Scientist: The target is a DUF5753 domain-containing protein from Streptomycetaceae: MIHIPGLLQTPEHARALFRDVVPPLSPPEVEHLVSHRIKRQAVLYREQPIPLSAVVHETALRMGFGGPDVVRDQLEYLLTVSEYPHIDLRVIPFGTGSFPSSGAGVVYFAAEVARLDSVQVDGDRFEFIDTEPQLIKHRAVLDRLEASALKPDASRDLIRRIAQSI

The starting design is a 79-residue minibinder: SPLEDARVSKKVFKRVMKQVVKEHEGESPYALADALLDAAAALVRDAAENGPGGEPGDELLSDDEIDDFMAFAYDMVLN

The two are predicted to dock like this:
Amino acid sequence: MIHIPGLLQTPEHARALFRDVVPPLSPPEVEHLVSHRIKRQAVLYREQPIPLSAVVHETALRMGFGGPDVVRDQLEYLLTVSEYPHIDLRVIPFGTGSFPSSGAGVVYFAAEVARLDSVQVDGDRFEFIDTEPQLIKHRAVLDRLEASALKPDASRDLIRRIAQSI
Amino acid sequence: SPLEDARVSKKVFKRVMKQVVKEHEGESPYALADALLDAAAALVRDAAENGPGGEPGDELLSDDEIDDFMAFAYDMVLN
């Protein structure tokens, strides 16, 4: 919800998040989850990478998970990867009025042609979104979120300012 | 590699993933995430050995398409 997308998390950021879960995970369980999260990120860096469209709220950029060095490194990583042509990262700043997600961060993969389905989490439920009306609805939500967010260049400027303030 | 071309029926893949989600209702999201990865790996292994499953003419998923889906699902389950 208020987290940076897992596909864009550094290992230390992910580790800090998993160490804070309730009920607590053992250290081997934490390392297992970190390893798998990082392994899944390979889809972004292979020869034909998956296109990623992500809209995050400014709150996700300001959470202190792992302490200041971990947060700074995470934000610098976002700046770096947001320059890839297949990664569209946008930020909804504080003070933005109304937008569809009620302030929650949303990650959506724009690779619908290759899969035609998606997994959606609504509260504690995981559902496949596999009908055309549902897919159209989710595309429309993403389009409205992107319209409410800063453009990619302005989003990077904000990320850079936040990283510099740490 | 011969394993890179193991195709899985999309219909079978979706059915198995939906069943895993249903079987893990109310369980830890970490247990669900592991179960989804295990089930996907098992389907790929089975397809490499026995073919894609499902019915003739079913749409097939490549390893890359399965990886894409699992990256999305794993992120959503654990984030």

How does it sit?

Colleague: Its first helix lies against target Phe126 and Phe128, with lysines pairing with Asp117 and Asp130. The second meets the target's helices around Phe18 and His36. The third reaches from target Arg40 and Arg46 across to the strands. Structures and binding outcomes here are all computer predictions, not measurements.

Scientist: Tell me plainly whether K10Y+D68Y helps or harms binding.

Colleague: Neither, by prediction, so the start remains our reference. Binder Tyr10 and Tyr68 give up salt bridges to target Asp117 and Arg46. Binder Asp64 and Asp67 now pair with Arg46, which may compensate.

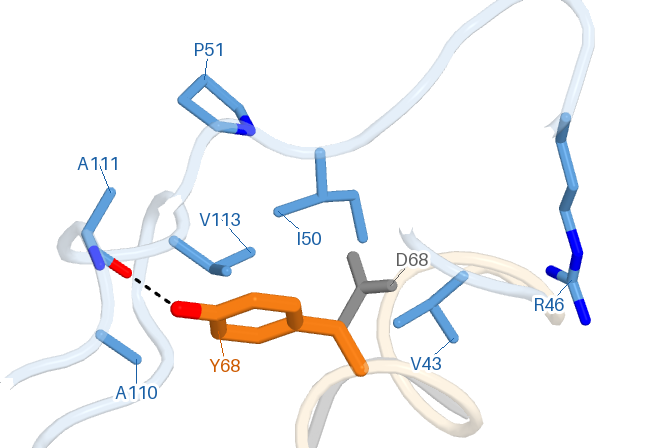
D68Y near target Arg46 and Ile50, with the old side chain gray, the new one orange and target residues blue. Each close-up shows one of several predicted models, with close polar atoms joined by dashes; the text counts only contacts that most of the models share.

Scientist: How would you categorise M17L+D34L+L78T?

Colleague: As strongly affinity-reducing in the model, with no reliable placement. Originally, binder Met17 rests on target Phe128, Asp34 hydrogen-bonds to target His32, and Leu78 makes only glancing contact. Leucine cannot make Asp34's bond, but this mutant doesn't isolate that swap.

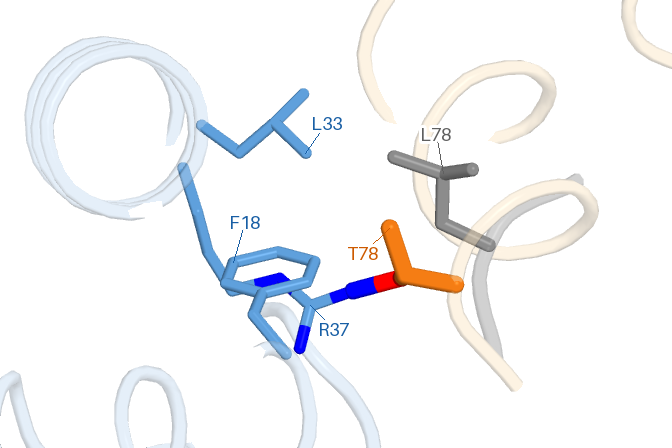
L78T beside target Phe18, Leu33 and Arg37.

Scientist: With E65Y+F72E+A73V, would the binder hold on more firmly?

Colleague: No, far less firmly, the model predicts, and it finds no convincing pose. All three lie in the third helix, where only Phe72 has a substantial contact, with target Phe109. Putting a charge in that oily spot is a plausible cause.

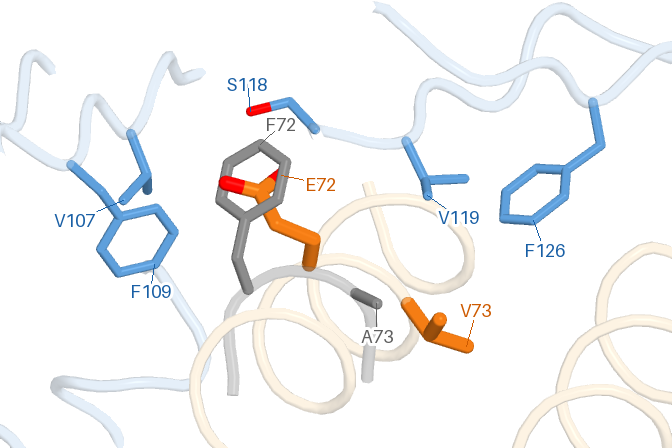
F72E and A73V near target Phe109, Val119 and Phe126.

Scientist: Is N79L harmful or helpful to the complex?

Colleague: Roughly neutral, as computed. The binder's terminal Asn79 only brushes the target. Leucine adds packing on target Leu17 and a backbone hydrogen bond to Arg37, without a net gain.

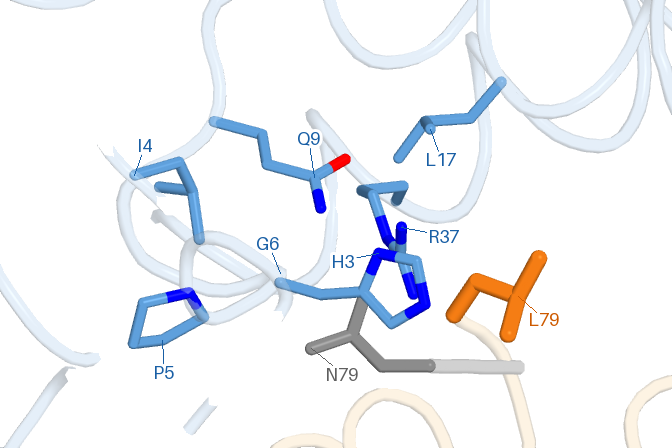
N79L among target His3, Leu17 and Arg37.

Scientist: Suppose M70Y were present. Would this be a poorer binder?

Colleague: Yes, a much poorer one by prediction, with no dependable pose. Binder Met70 only grazes target Arg40, so lost contacts don't explain it. Perhaps the rigid ring disturbs the third helix's packing.

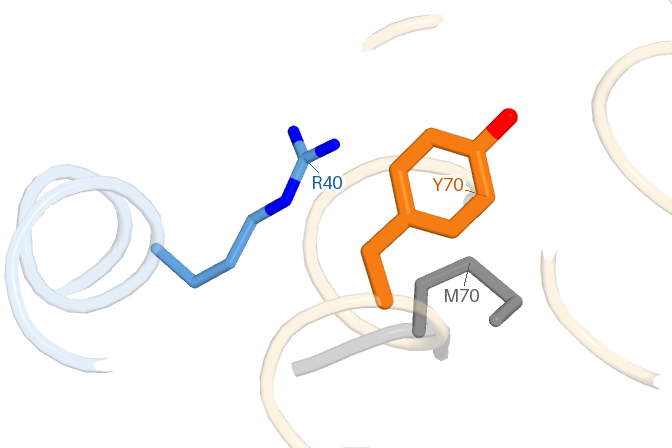
M70Y near target Arg40.

Scientist: Would F69M+A71L+N79A bind better or worse than the reference?

Colleague: Far worse, in the model, which cannot place it confidently. Binder Phe69 normally sits on target Val119 and Phe128, and little Ala71 fits against Arg40 and Val43. Losing the ring or crowding that fit could each matter more than trimming the loosely held Asn79.

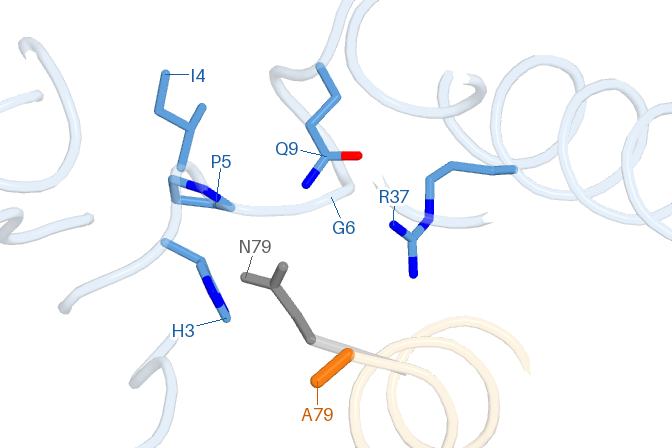
N79A near target His3, Gln9 and Arg37.

Scientist: Does E65L+Y74E+N79H help or harm?

Colleague: It harms predicted binding. Binder Leu65 and His79 find contacts with target Glu112 and His3. But Glu74 only skims target His36 and Arg40, where tyrosine packs, and binder Asp75 loses its packing on target Gly6. I suspect a negative charge cannot replace that broad ring, even beside arginines.

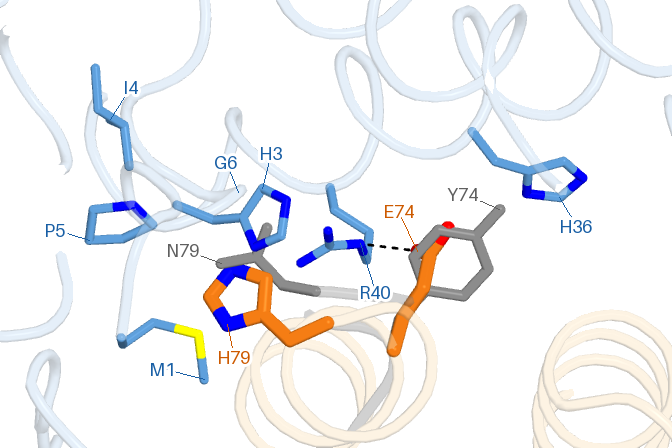
N79H and Y74E near target His3, His36 and Arg40.

Scientist: Which category fits K14R+M76W?

Colleague: Affinity-neutral, as modelled. Binder Arg14 keeps the salt bridge to target Asp130, drops the one to Asp117 and adds packing on Phe128. Trp76 covers target Gln120 as well as Val121. The extra bulk brings no evident benefit.

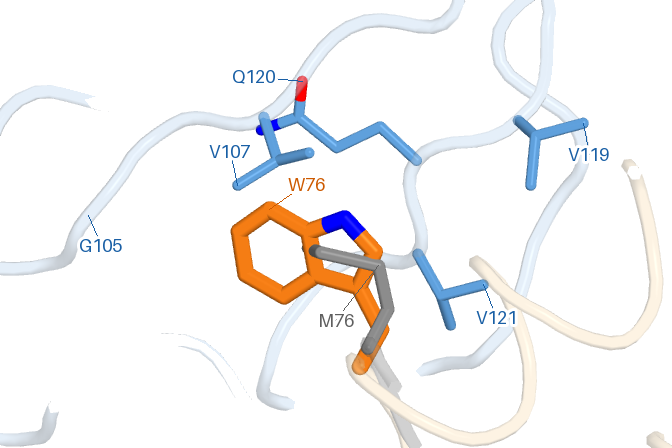
M76W beside target Gln120 and Val121.

Scientist: Would D34L+D68S give a firmer hold?

Colleague: No, a far weaker predicted hold, with no settled pose. The binder loses the carboxylates that engage target His32 and Arg46. Asp68 has already been replaced without a net cost, whereas both mutants carrying D34L fare badly, so suspicion falls on position 34.

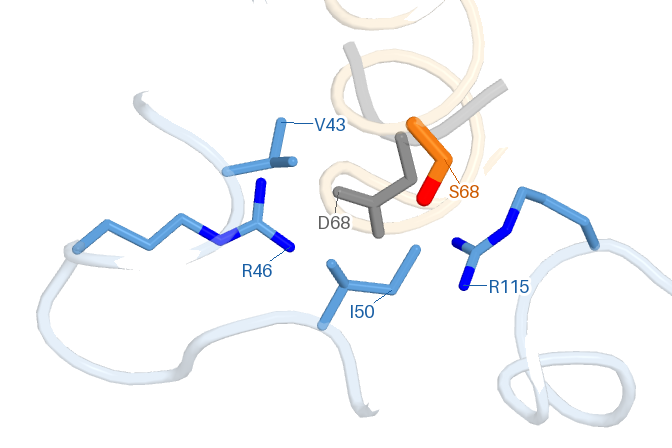
D68S laid onto the earlier design's pose, near target Arg46 and Ile50.

Scientist: Is N79Q helpful or harmful?

Colleague: Neither, the prediction says. The longer amide at the binder's tip reaches a hydrogen bond with target His3, but that apparently adds little.

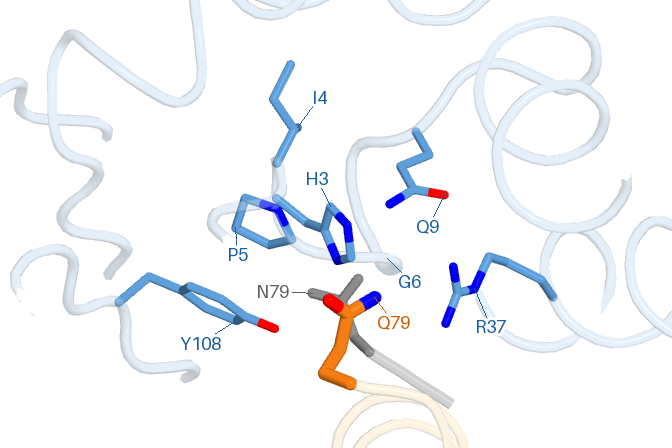
N79Q near target His3, Gln9 and Arg37.

Scientist: Suppose we have Y30A+A73I. Is the binder poorer?

Colleague: Yes, poorer in the model, and its placement is uncertain. Tyr30, on the binder's second helix, covers a hydrophobic patch of target Phe18, Val21, Leu25 and Leu33, which alanine is too small to span. Binder Ala73 has no steady target contact, though enlarging it might also hurt.

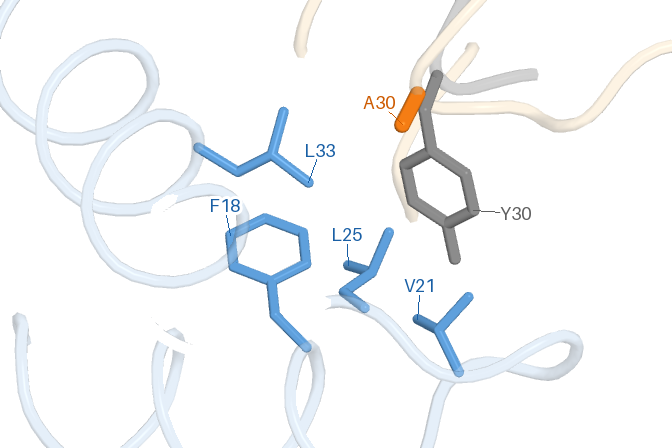
Y30A facing target Phe18, Val21, Leu25 and Leu33.

Scientist: Would M17L+K18E+M76A bind better or worse than the reference?

Colleague: Better, by prediction, and it becomes the reference. Binder Leu17 and Glu18 still rest on target Phe128, but the salt bridge from position 18 to Asp130 goes, and Ala76 scarcely reaches target Val121. The contacts don't explain the gain, and no single swap can take the credit.

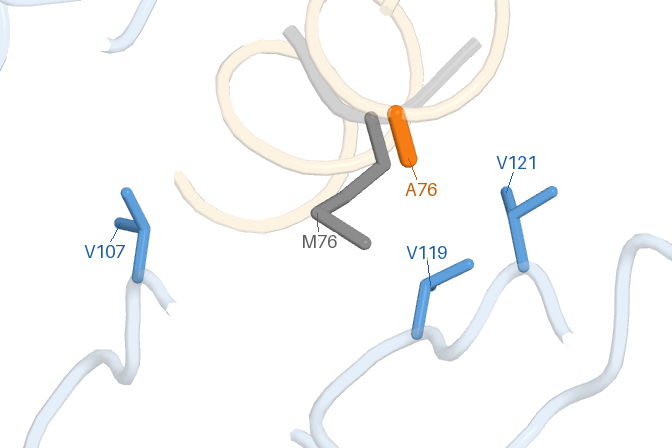
M76A near target Val107, Val119 and Val121.

Scientist: Plainly, does adding L78T help or harm?

Colleague: It helps predicted binding greatly, and this mutant is the new reference. Leu78, ending the binder's third helix, packs on target Phe18. Threonine instead hydrogen-bonds to target Arg37 through both side chain and backbone, while binder Asn79 gains hydrogen bonds to target His3. A small polar residue seems to anchor this end. The earlier mutant containing L78T probably suffers from its accompanying D34L, although the background differs too.

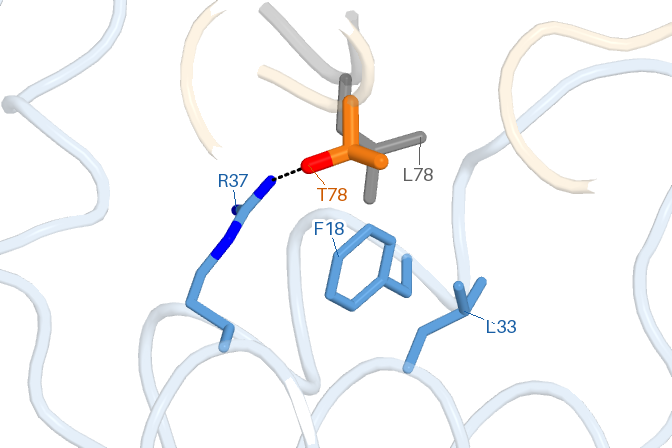
L78T with target Phe18, Leu33 and Arg37.

Scientist: How do you classify E59Y+D67L+F72D?

Colleague: Strongly affinity-reducing, as computed, with no trustworthy pose. Binder Glu59 and Asp67 have little or no target contact, while Phe72 lies against target Phe109, Ser118 and Val119. Both mutants with an acid at 72 fare badly, which suggests a cost for burying charge there, though neither isolates it.

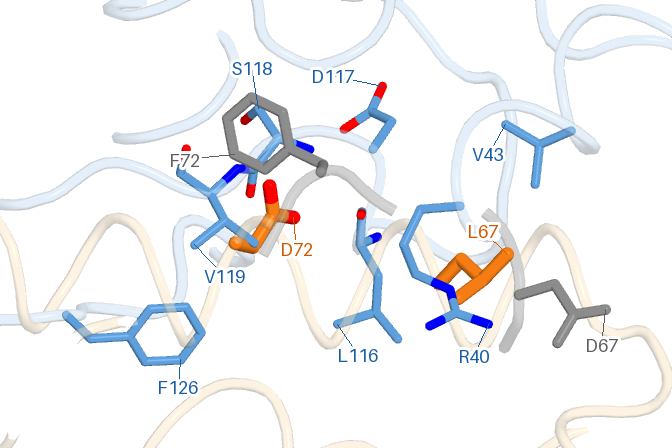
F72D and D67L laid onto the earlier design's pose, near target Val43, Ser118 and Val119.

Scientist: With V12E+D63K, would the binder grip more firmly?

Colleague: Yes, more firmly in the model, so both swaps carry forward. These positions, in the first and third helices, have no steady target contact before or after. Binder Glu65 gains packing on target Arg115, so the effect may be indirect, but the contacts leave the cause open.

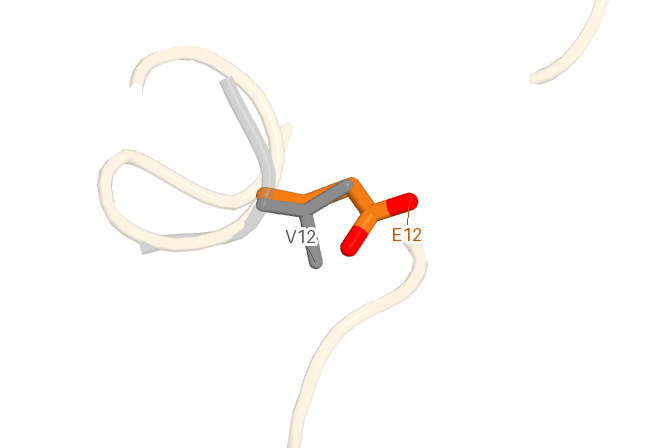
V12E, with no target residue close enough to be drawn.

Scientist: Is L32K+D67T+F69M harmful or helpful to the complex?

Colleague: Very harmful, by prediction. Binder positions 32 and 67 have little or no target contact. Met69 keeps target Leu116 and Phe128 but loses Val119 and Phe126, which phenylalanine also reaches. The second helix seems to shift too: Tyr30 leaves target Phe18 and Val21, and Asp34 loses its bond to target His32. Both mutants with F69M do badly, hinting that the ring matters, but Lys32 could contribute.

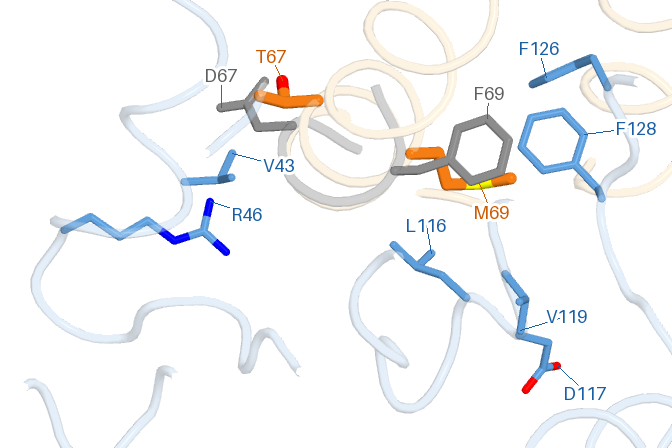
F69M and D67T near target Val43, Val119, Phe126 and Phe128.

Scientist: Which design comes out best overall?

Colleague: The one carrying V12E+M17L+K18E+D63K+M76A+L78T, which has a confidently modelled interface and is predicted to bind far better than the start: SPLEDARVSKKEFKRVLEQVVKEHEGESPYALADALLDAAAALVRDAAENGPGGEPGDELLSKDEIDDFMAFAYDAVTN

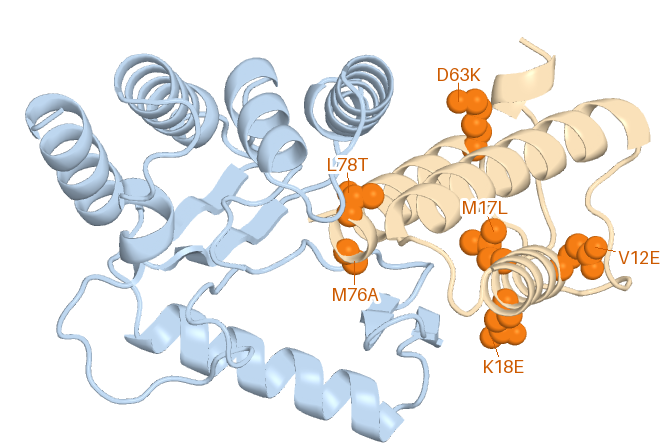
The whole final complex, with the target pale blue, the binder pale orange and side chains that differ from the start as orange spheres.

Scientist: So what does this target want from a binder?

Colleague: The predictions favor aromatic rings on its hydrophobic surfaces. In the final model, binder Tyr30 covers the target's Phe18 patch, Phe69 meets Val119, Phe126 and Phe128, and Phe72 sits among Leu7, Ile50 and Leu52. Binder Tyr74 lies along target His36, Arg37 and Arg40.

Around them, the predictions favor polar anchors: binder Asp34 for target His32, and Thr78 for target Arg37, the clearest gain from a single swap. Acidic side chains pair with target Arg46 and Arg115, and a basic one at binder position 14 with target Asp130. Binder positions 76 and 79 tolerate some variety.

Avoid tyrosine at binder position 70. With less certainty, since these swaps come in groups, also avoid acids at 72 or 74, losing the rings at 30 or 69, leucine at 34, and extra bulk at 71 or 73.